Engineer: This site is a mostly helical surface crowded with glutamates and aspartates, with hydrophobic side chains among them. How does an antibody cover the greasy parts without stranding those charges away from water? The target is a Trigger factor C-terminal domain-containing protein.

Target sequence: MQILEEVAKALNIDQEGLQKESLKTFLEKELRNTEAEIYKIAVKHGIRSILELDEKLKRREVTEEDIMDDFMELDYLESRKDKLLKVMEKIK

Starting antibody Fv: VH: QVQLVQSGAEVKKPGASVKVSCKASGYTFTKYYMHWVRQAPGQGLEWMGRINPKDGEAKYAPRLQDRVTMTRDTSTSTVYMELSSLRSEDTAVYYCARFLILFPDGEDVWGQGTTVTVSS VL: DVVMTQSPLSLPVTLGQPASISCKSSQSLLPRYGYLFFNWFQQRPGQSPRRLIYKASNQDSGVPDRFSGSGSGTDFTLKISRVEAEDVGVYYCMQLSRGSTTFGQGTRLEIK

Predicted structure:
Amino acid sequence: MQILEEVAKALNIDQEGLQKESLKTFLEKELRNTEAEIYKIAVKHGIRSILELDEKLKRREVTEEDIMDDFMELDYLESRKDKLLKVMEKIK
Amino acid sequence: QVQLVQSGAEVKKPGASVKVSCKASGYTFTKYYMHWVRQAPGQGLEWMGRINPKDGEAKYAPRLQDRVTMTRDTSTSTVYMELSSLRSEDTAVYYCARFLILFPDGEDVWGQGTTVTVSS
Amino acid sequence: DVVMTQSPLSLPVTLGQPASISCKSSQSLLPRYGYLFFNWFQQRPGQSPRRLIYKASNQDSGVPDRFSGSGSGTDFTLKISRVEAEDVGVYYCMQLSRGSTTFGQGTRLEIK
Repeated sequence: MQILEEVAKALNIDQEGLQKESLKTFLEKELRNTEAEIYKIAVKHGIRSILELDEKLKRREVTEEDIMDDFMELDYLESRKDKLLKVMEKIK
Repeated sequence: QVQLVQSGAEVKKPGASVKVSCKASGYTFTKYYMHWVRQAPGQGLEWMGRINPKDGEAKYAPRLQDRVTMTRDTSTSTVYMELSSLRSEDTAVYYCARFLILFPDGEDVWGQGTTVTVSS
Repeated sequence: DVVMTQSPLSLPVTLGQPASISCKSSQSLLPRYGYLFFNWFQQRPGQSPRRLIYKASNQDSGVPDRFSGSGSGTDFTLKISRVEAEDVGVYYCMQLSRGSTTFGQGTRLEIK
């Protein structure tokens, strides 16, 4: 809070506006980073979602050994994306 | 017929090491993880780790990672679990198991278990 | 880091009656599709464990229809519609999370 106040004063801007815009910017950056990581895994496996990766496993196009870490990471990232979207909706 | 056959019972003193073997047959050894699970007398199952037989890469339970080593020999289709610096609390039955977590292509297969007793 | 907490730990049941076992995972490491990584195992007296349920609700090969699983997120349930004498044993939930695997403490099912 003191740092936010100091920055607002130095830049001659509204402190509450700075706080809200700073949170929005942080969350938007986190969302972009999360989406970029999801995209990397999606391109690697030619999929749009974790359920499509499960379907590839069922069709034996990939092995469990080959995809285990990516499956777990994709699940985490998709959940993080959903959480970020929900939090961002609260600060509108 | 998928089979996992483990080495025989061991009696060890505290501070020693034990190496349990698990010989696989009836399936493509390098295509499936091999898990190690132990069970102390009257207690539940404890996952110790898994090894990818294809490249030998292993992942260990954090509680055991300083003392456990898993290796394999693809020419004999055998995995090994070595536990060092044994304590009385390591007295347990040790199982190797092949199971698929995400998609069972066949039944899970468990070894018969190897009893390791640590006593002074 | 994930802790799997089963309840009850001891389950005496009359033959032919239903049984229900709860398993709760401790954390966020099972966010959206954790049910795909969730299994139930049975261990009969003196035997190696055997998987009953995979992906939270799918029966493994050869498992009787009286066994069913359900749940998502952090809360999962194993049900036996009518307990038979051969069902005596210990039941474990298990989940894979970020390359590590965790069993619950076990639920001992006994015929009273």

Analyst: All structures and binding outcomes here are computed, not measured. Numbering is sequential along each chain. Antibody residues are marked heavy or light, and the rest are the target's.

Engineer: What does heavy K31D do to the starting design?

Analyst: Predicted affinity rises, making this the parent for further mutations. The start has no reliable pose, whereas heavy D31 now rests against T63. It also lies near the like-charged E65, so the contacts don't readily explain the gain.

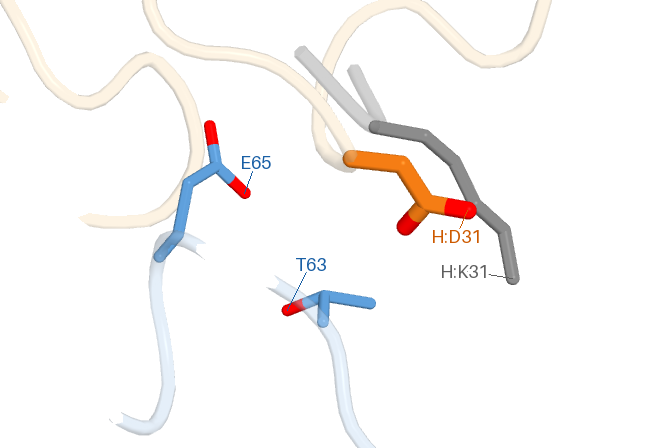
Heavy K31D beside T63 and E65, with the old side chain gray, the new one orange and target residues blue. Dashes in these pictures mark polar contacts in a single prediction; the text goes by what most predictions agree on, which may be fewer bonds.

Engineer: And heavy R50S with light L36I?

Analyst: Predicted binding is weaker, so the parent stays. There, heavy R50 grazes M68 and D69, and light L36 lies against F71; the variant cannot be placed reliably. Removing a positive charge near D69 or reshaping the side chain at F71 could be responsible.

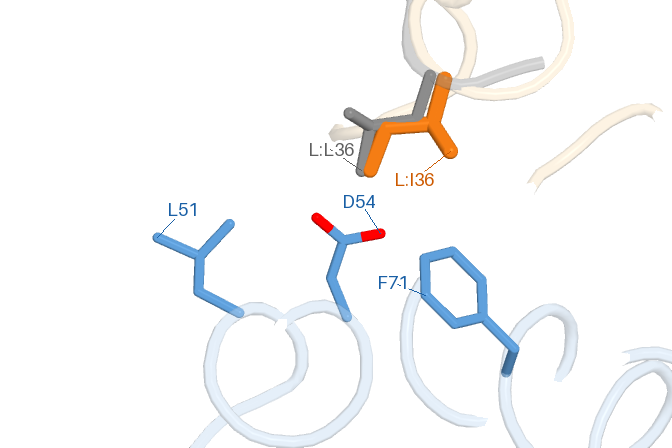
Light L36I with target L51, D54 and F71.

Engineer: What about heavy Y33F and heavy L102M?

Analyst: The pair brings a predicted gain and is kept. Heavy F33 preserves the tyrosine's contacts with E64, E65 and M68. In CDR-H3, heavy M102 adds I67 to the leucine's packing against L57, E64, M68 and F71, perhaps because flexible methionine fits this largely hydrophobic patch. Salt bridges also appear from heavy R50 to D69 and heavy K54 to E65. Neither mutation can take sole credit.

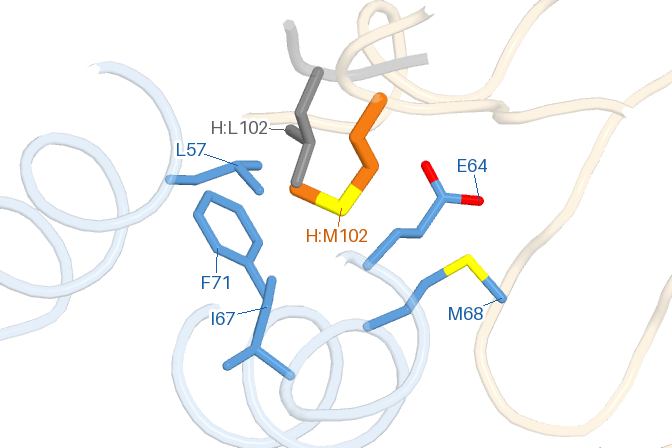
Heavy L102M among target L57, E64, I67, M68 and F71.

Engineer: How do heavy F99E and heavy I101M fare?

Analyst: They score far below the parent and are dropped. Heavy F99 only brushes E64, while heavy I101 makes a backbone hydrogen bond to E64 and touches M68. The variant has no dependable pose. A new carboxylate near E64 may be repelled, though the methionine could also contribute.

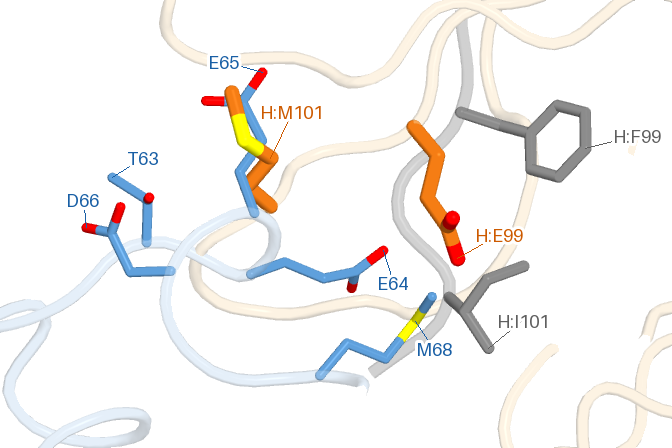
Heavy I101M and heavy F99E laid onto the parent's pose, near target T63, E64, E65, D66 and M68.

Engineer: Suppose heavy I101N comes with light Y33H.

Analyst: Predicted binding is stronger, and both carry forward. Heavy N101 retains the isoleucine's contacts and adds a hydrogen bond to E64. In CDR-L1, light H33 still meets I50, F71 and D75, and gains a hydrogen bond to E78. Nearby, light Y35 picks up D54. Hydrogen-bond donors plausibly suit these carboxylates, but the two mutations' effects aren't separated.

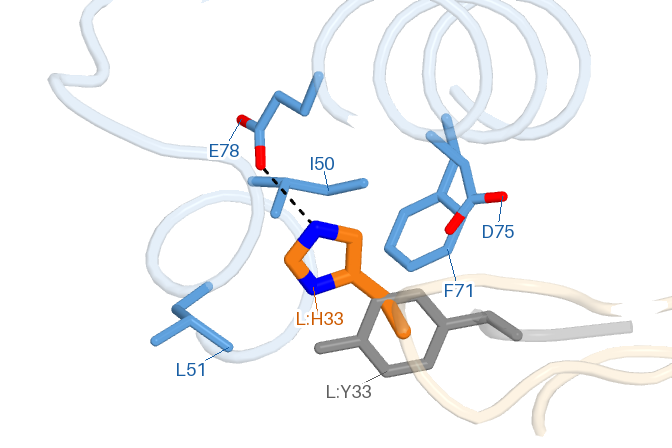
Light Y33H with target I50, L51, F71, D75 and E78.

Engineer: What happens with heavy N101A?

Analyst: Predicted affinity falls, so asparagine stays. Alanine keeps the backbone bond to E64 but gives up the side-chain bond and the M68 contact. The light chain's hydrogen bonds to E78 and D54 go too. This suggests that the asparagine side chain helps seat the interface.

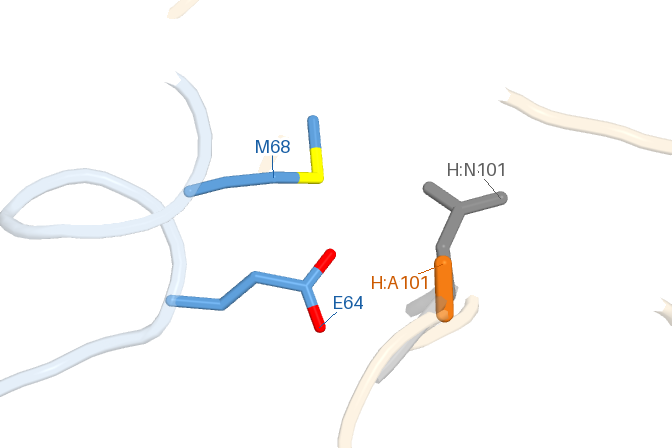
Heavy N101A beside target E64 and M68.

Engineer: And heavy K54Y together with light H33Y?

Analyst: That is a large predicted loss, and neither is kept. In CDR-H2, heavy K54 bonds to T63, lies against E65 and forms a salt bridge with D66, while tyrosine finds no lasting contact. Restoring light Y33 removes the hydrogen bond to E78. Each mutation takes a partner from an acidic residue, so both may matter.

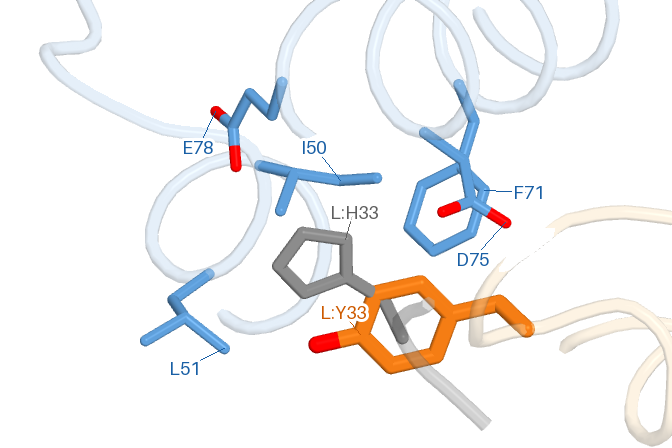
Light H33Y with target I50, L51, F71, D75 and E78.

Engineer: What does light R98L do alone?

Analyst: It is predicted to be very harmful, so arginine remains. From CDR-L3, light R98 forms a salt bridge with E73 and leans on M72 and Y76. Leucine holds none of these, probably because it lacks both the charge and the reach.

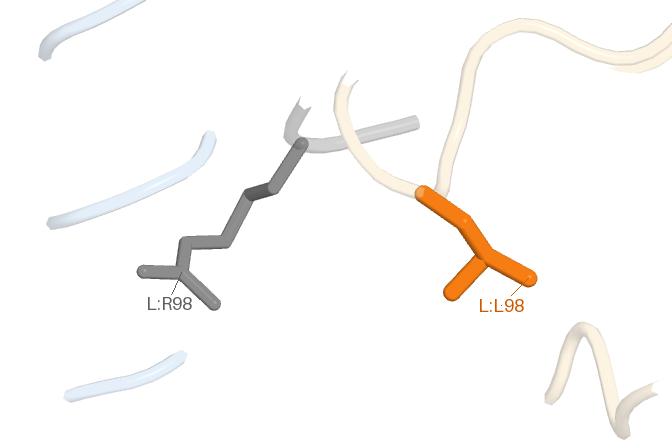
Light R98L, with the parent laid onto the variant's pose.

Engineer: How about light P31G and light R32Y?

Analyst: This design scores above the parent and replaces it. Light position 31 only skims D75 either way. Light Y32 trades the arginine's salt bridges with E78 and D82 for packing and a hydrogen bond at D82, while still contacting D75, E78 and S79. Light H33 gains a hydrogen bond to D75. The ring may cover the helix better, or glycine may let the loop settle.

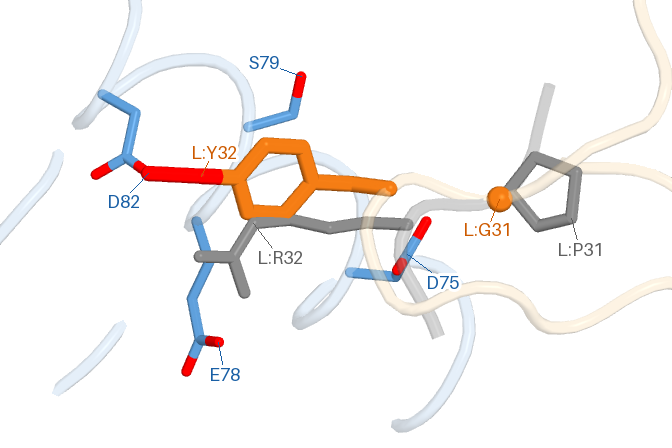
Light R32Y and light P31G with target D75, E78, S79 and D82.

Engineer: What follows from heavy D31R and heavy N52H?

Analyst: Predicted affinity falls sharply, and the parent stands. Heavy D31 touches T63 and has a backbone hydrogen bond to E65, whereas arginine hardly reaches either. Heavy H52 bonds to D66 but loses the asparagine's bond to the E65 backbone. Heavy Y32 and heavy F33 lose their backbone bonds to E65 as well. Local geometry seems to outweigh added positive charge here, though either mutation could be the cause.

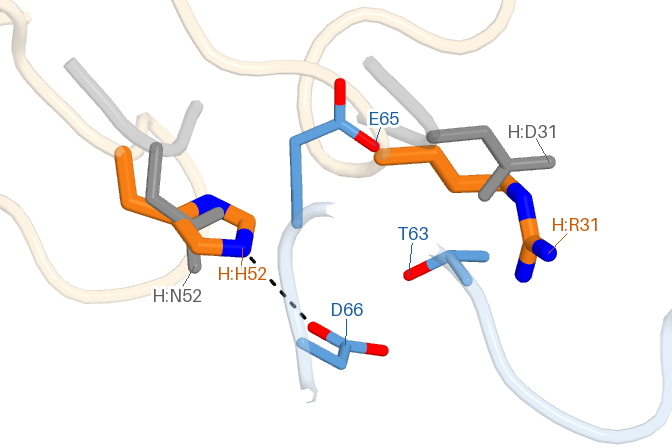
Heavy N52H and heavy D31R around target T63, E65 and D66.

Engineer: And heavy F103S?

Analyst: Predicted binding is about the same, so the parent is retained. Phenylalanine lies against L57 and K58, and serine against L57 alone. The K58 contact appears dispensable.

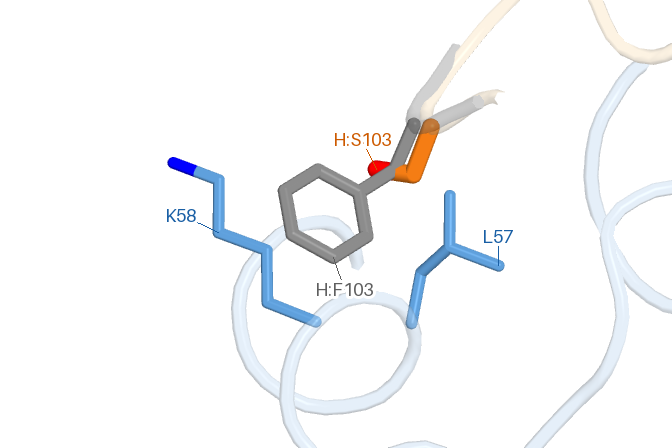
Heavy F103S beside target L57 and K58.

Engineer: What about heavy G106D?

Analyst: It is predicted to be harmless, but isn't adopted. Neither residue at this CDR-H3 position keeps contact with the target, which may be why another negative charge is tolerated.

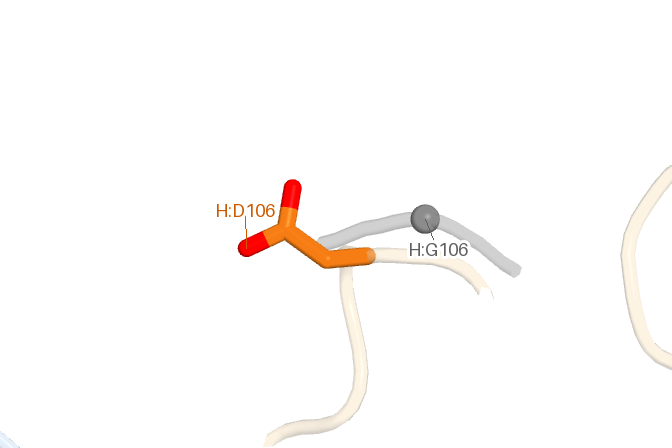
Heavy G106D, with no target residue close enough to draw.

Engineer: How does heavy F33H compare?

Analyst: It scores about level with the parent, which stays. Histidine still touches E65 but loses the backbone bond to it, along with packing against E64 and M68. The contacts don't explain why this costs so little.

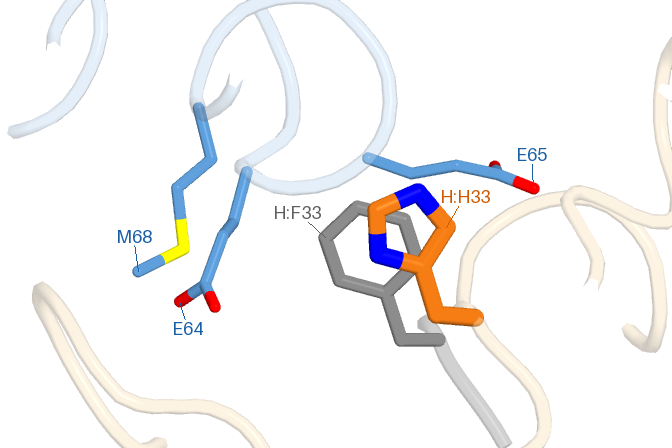
Heavy F33H with target E64, E65 and M68.

Engineer: What comes of light L96I?

Analyst: Predicted affinity hardly moves, and leucine stays. Isoleucine keeps the M68 contact and adds M72, so either hydrophobic shape seems to serve beside these methionines.

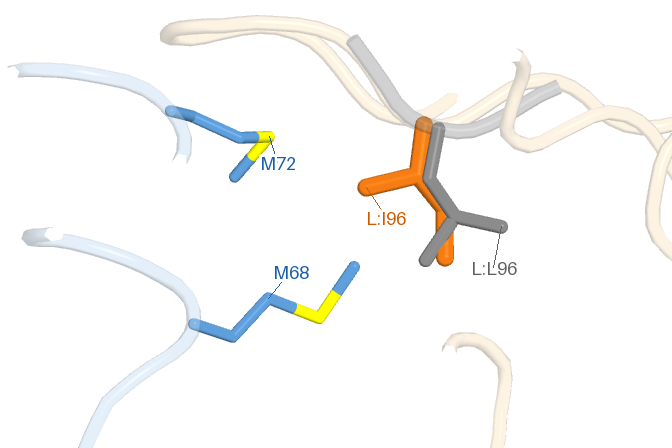
Light L96I beside target M68 and M72.

Engineer: And heavy F103I?

Analyst: There is no clear predicted gain or loss, so the parent is unchanged. Isoleucine meets L57 and K58 as phenylalanine does. Together with the serine result, this suggests that the position needs no aromatic ring.

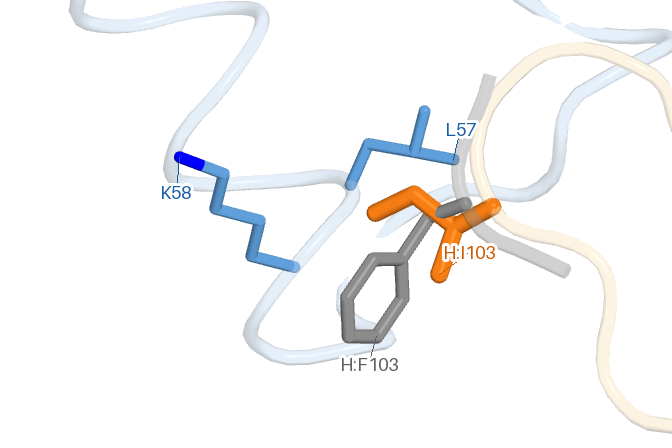
Heavy F103I beside target L57 and K58.

Engineer: Which design is best overall?

Analyst: The one carrying heavy K31D, heavy Y33F, heavy I101N, heavy L102M, light P31G, light R32Y and light Y33H. Its predicted binding is far stronger than the start's, and its interface is modelled with confidence.

Final sequence: VH: QVQLVQSGAEVKKPGASVKVSCKASGYTFTDYFMHWVRQAPGQGLEWMGRINPKDGEAKYAPRLQDRVTMTRDTSTSTVYMELSSLRSEDTAVYYCARFLNMFPDGEDVWGQGTTVTVSS VL: DVVMTQSPLSLPVTLGQPASISCKSSQSLLGYHGYLFFNWFQQRPGQSPRRLIYKASNQDSGVPDRFSGSGSGTDFTLKISRVEAEDVGVYYCMQLSRGSTTFGQGTRLEIK

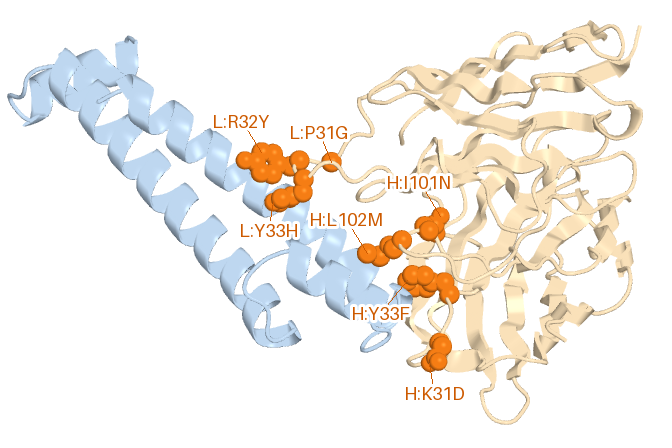
The final complex, with the target pale blue, the binder pale orange and side chains that differ from the start as orange spheres.

Engineer: So what does this target want from a binder?

Analyst: The predictions favor a covered hydrophobic center with well-placed partners for the surrounding acids. Flexible heavy M102, aromatic light F37 and aliphatic light L96 cover the patch around M68 and F71. Hydrogen-bond donors suit heavy position 101 at E64, heavy 52 at E65, light 33 at D75 and E78, and light 32 at D82. Long, positive side chains suit light 98 at E73 and heavy 54 at E65 and D66, while heavy R50 and heavy K59 pair with D69. Among these, single mutations directly support only heavy N101 and light R98.

Heavy positions 33, 103 and 106 and light 96 tolerate the substitutions tried in the final parent. The predictions disfavor stripping the partners from E64 or E73, and possibly placing an acid at heavy 99. Nor do they reward positive charge everywhere: even on this acidic surface, heavy position 31 favors aspartate over lysine.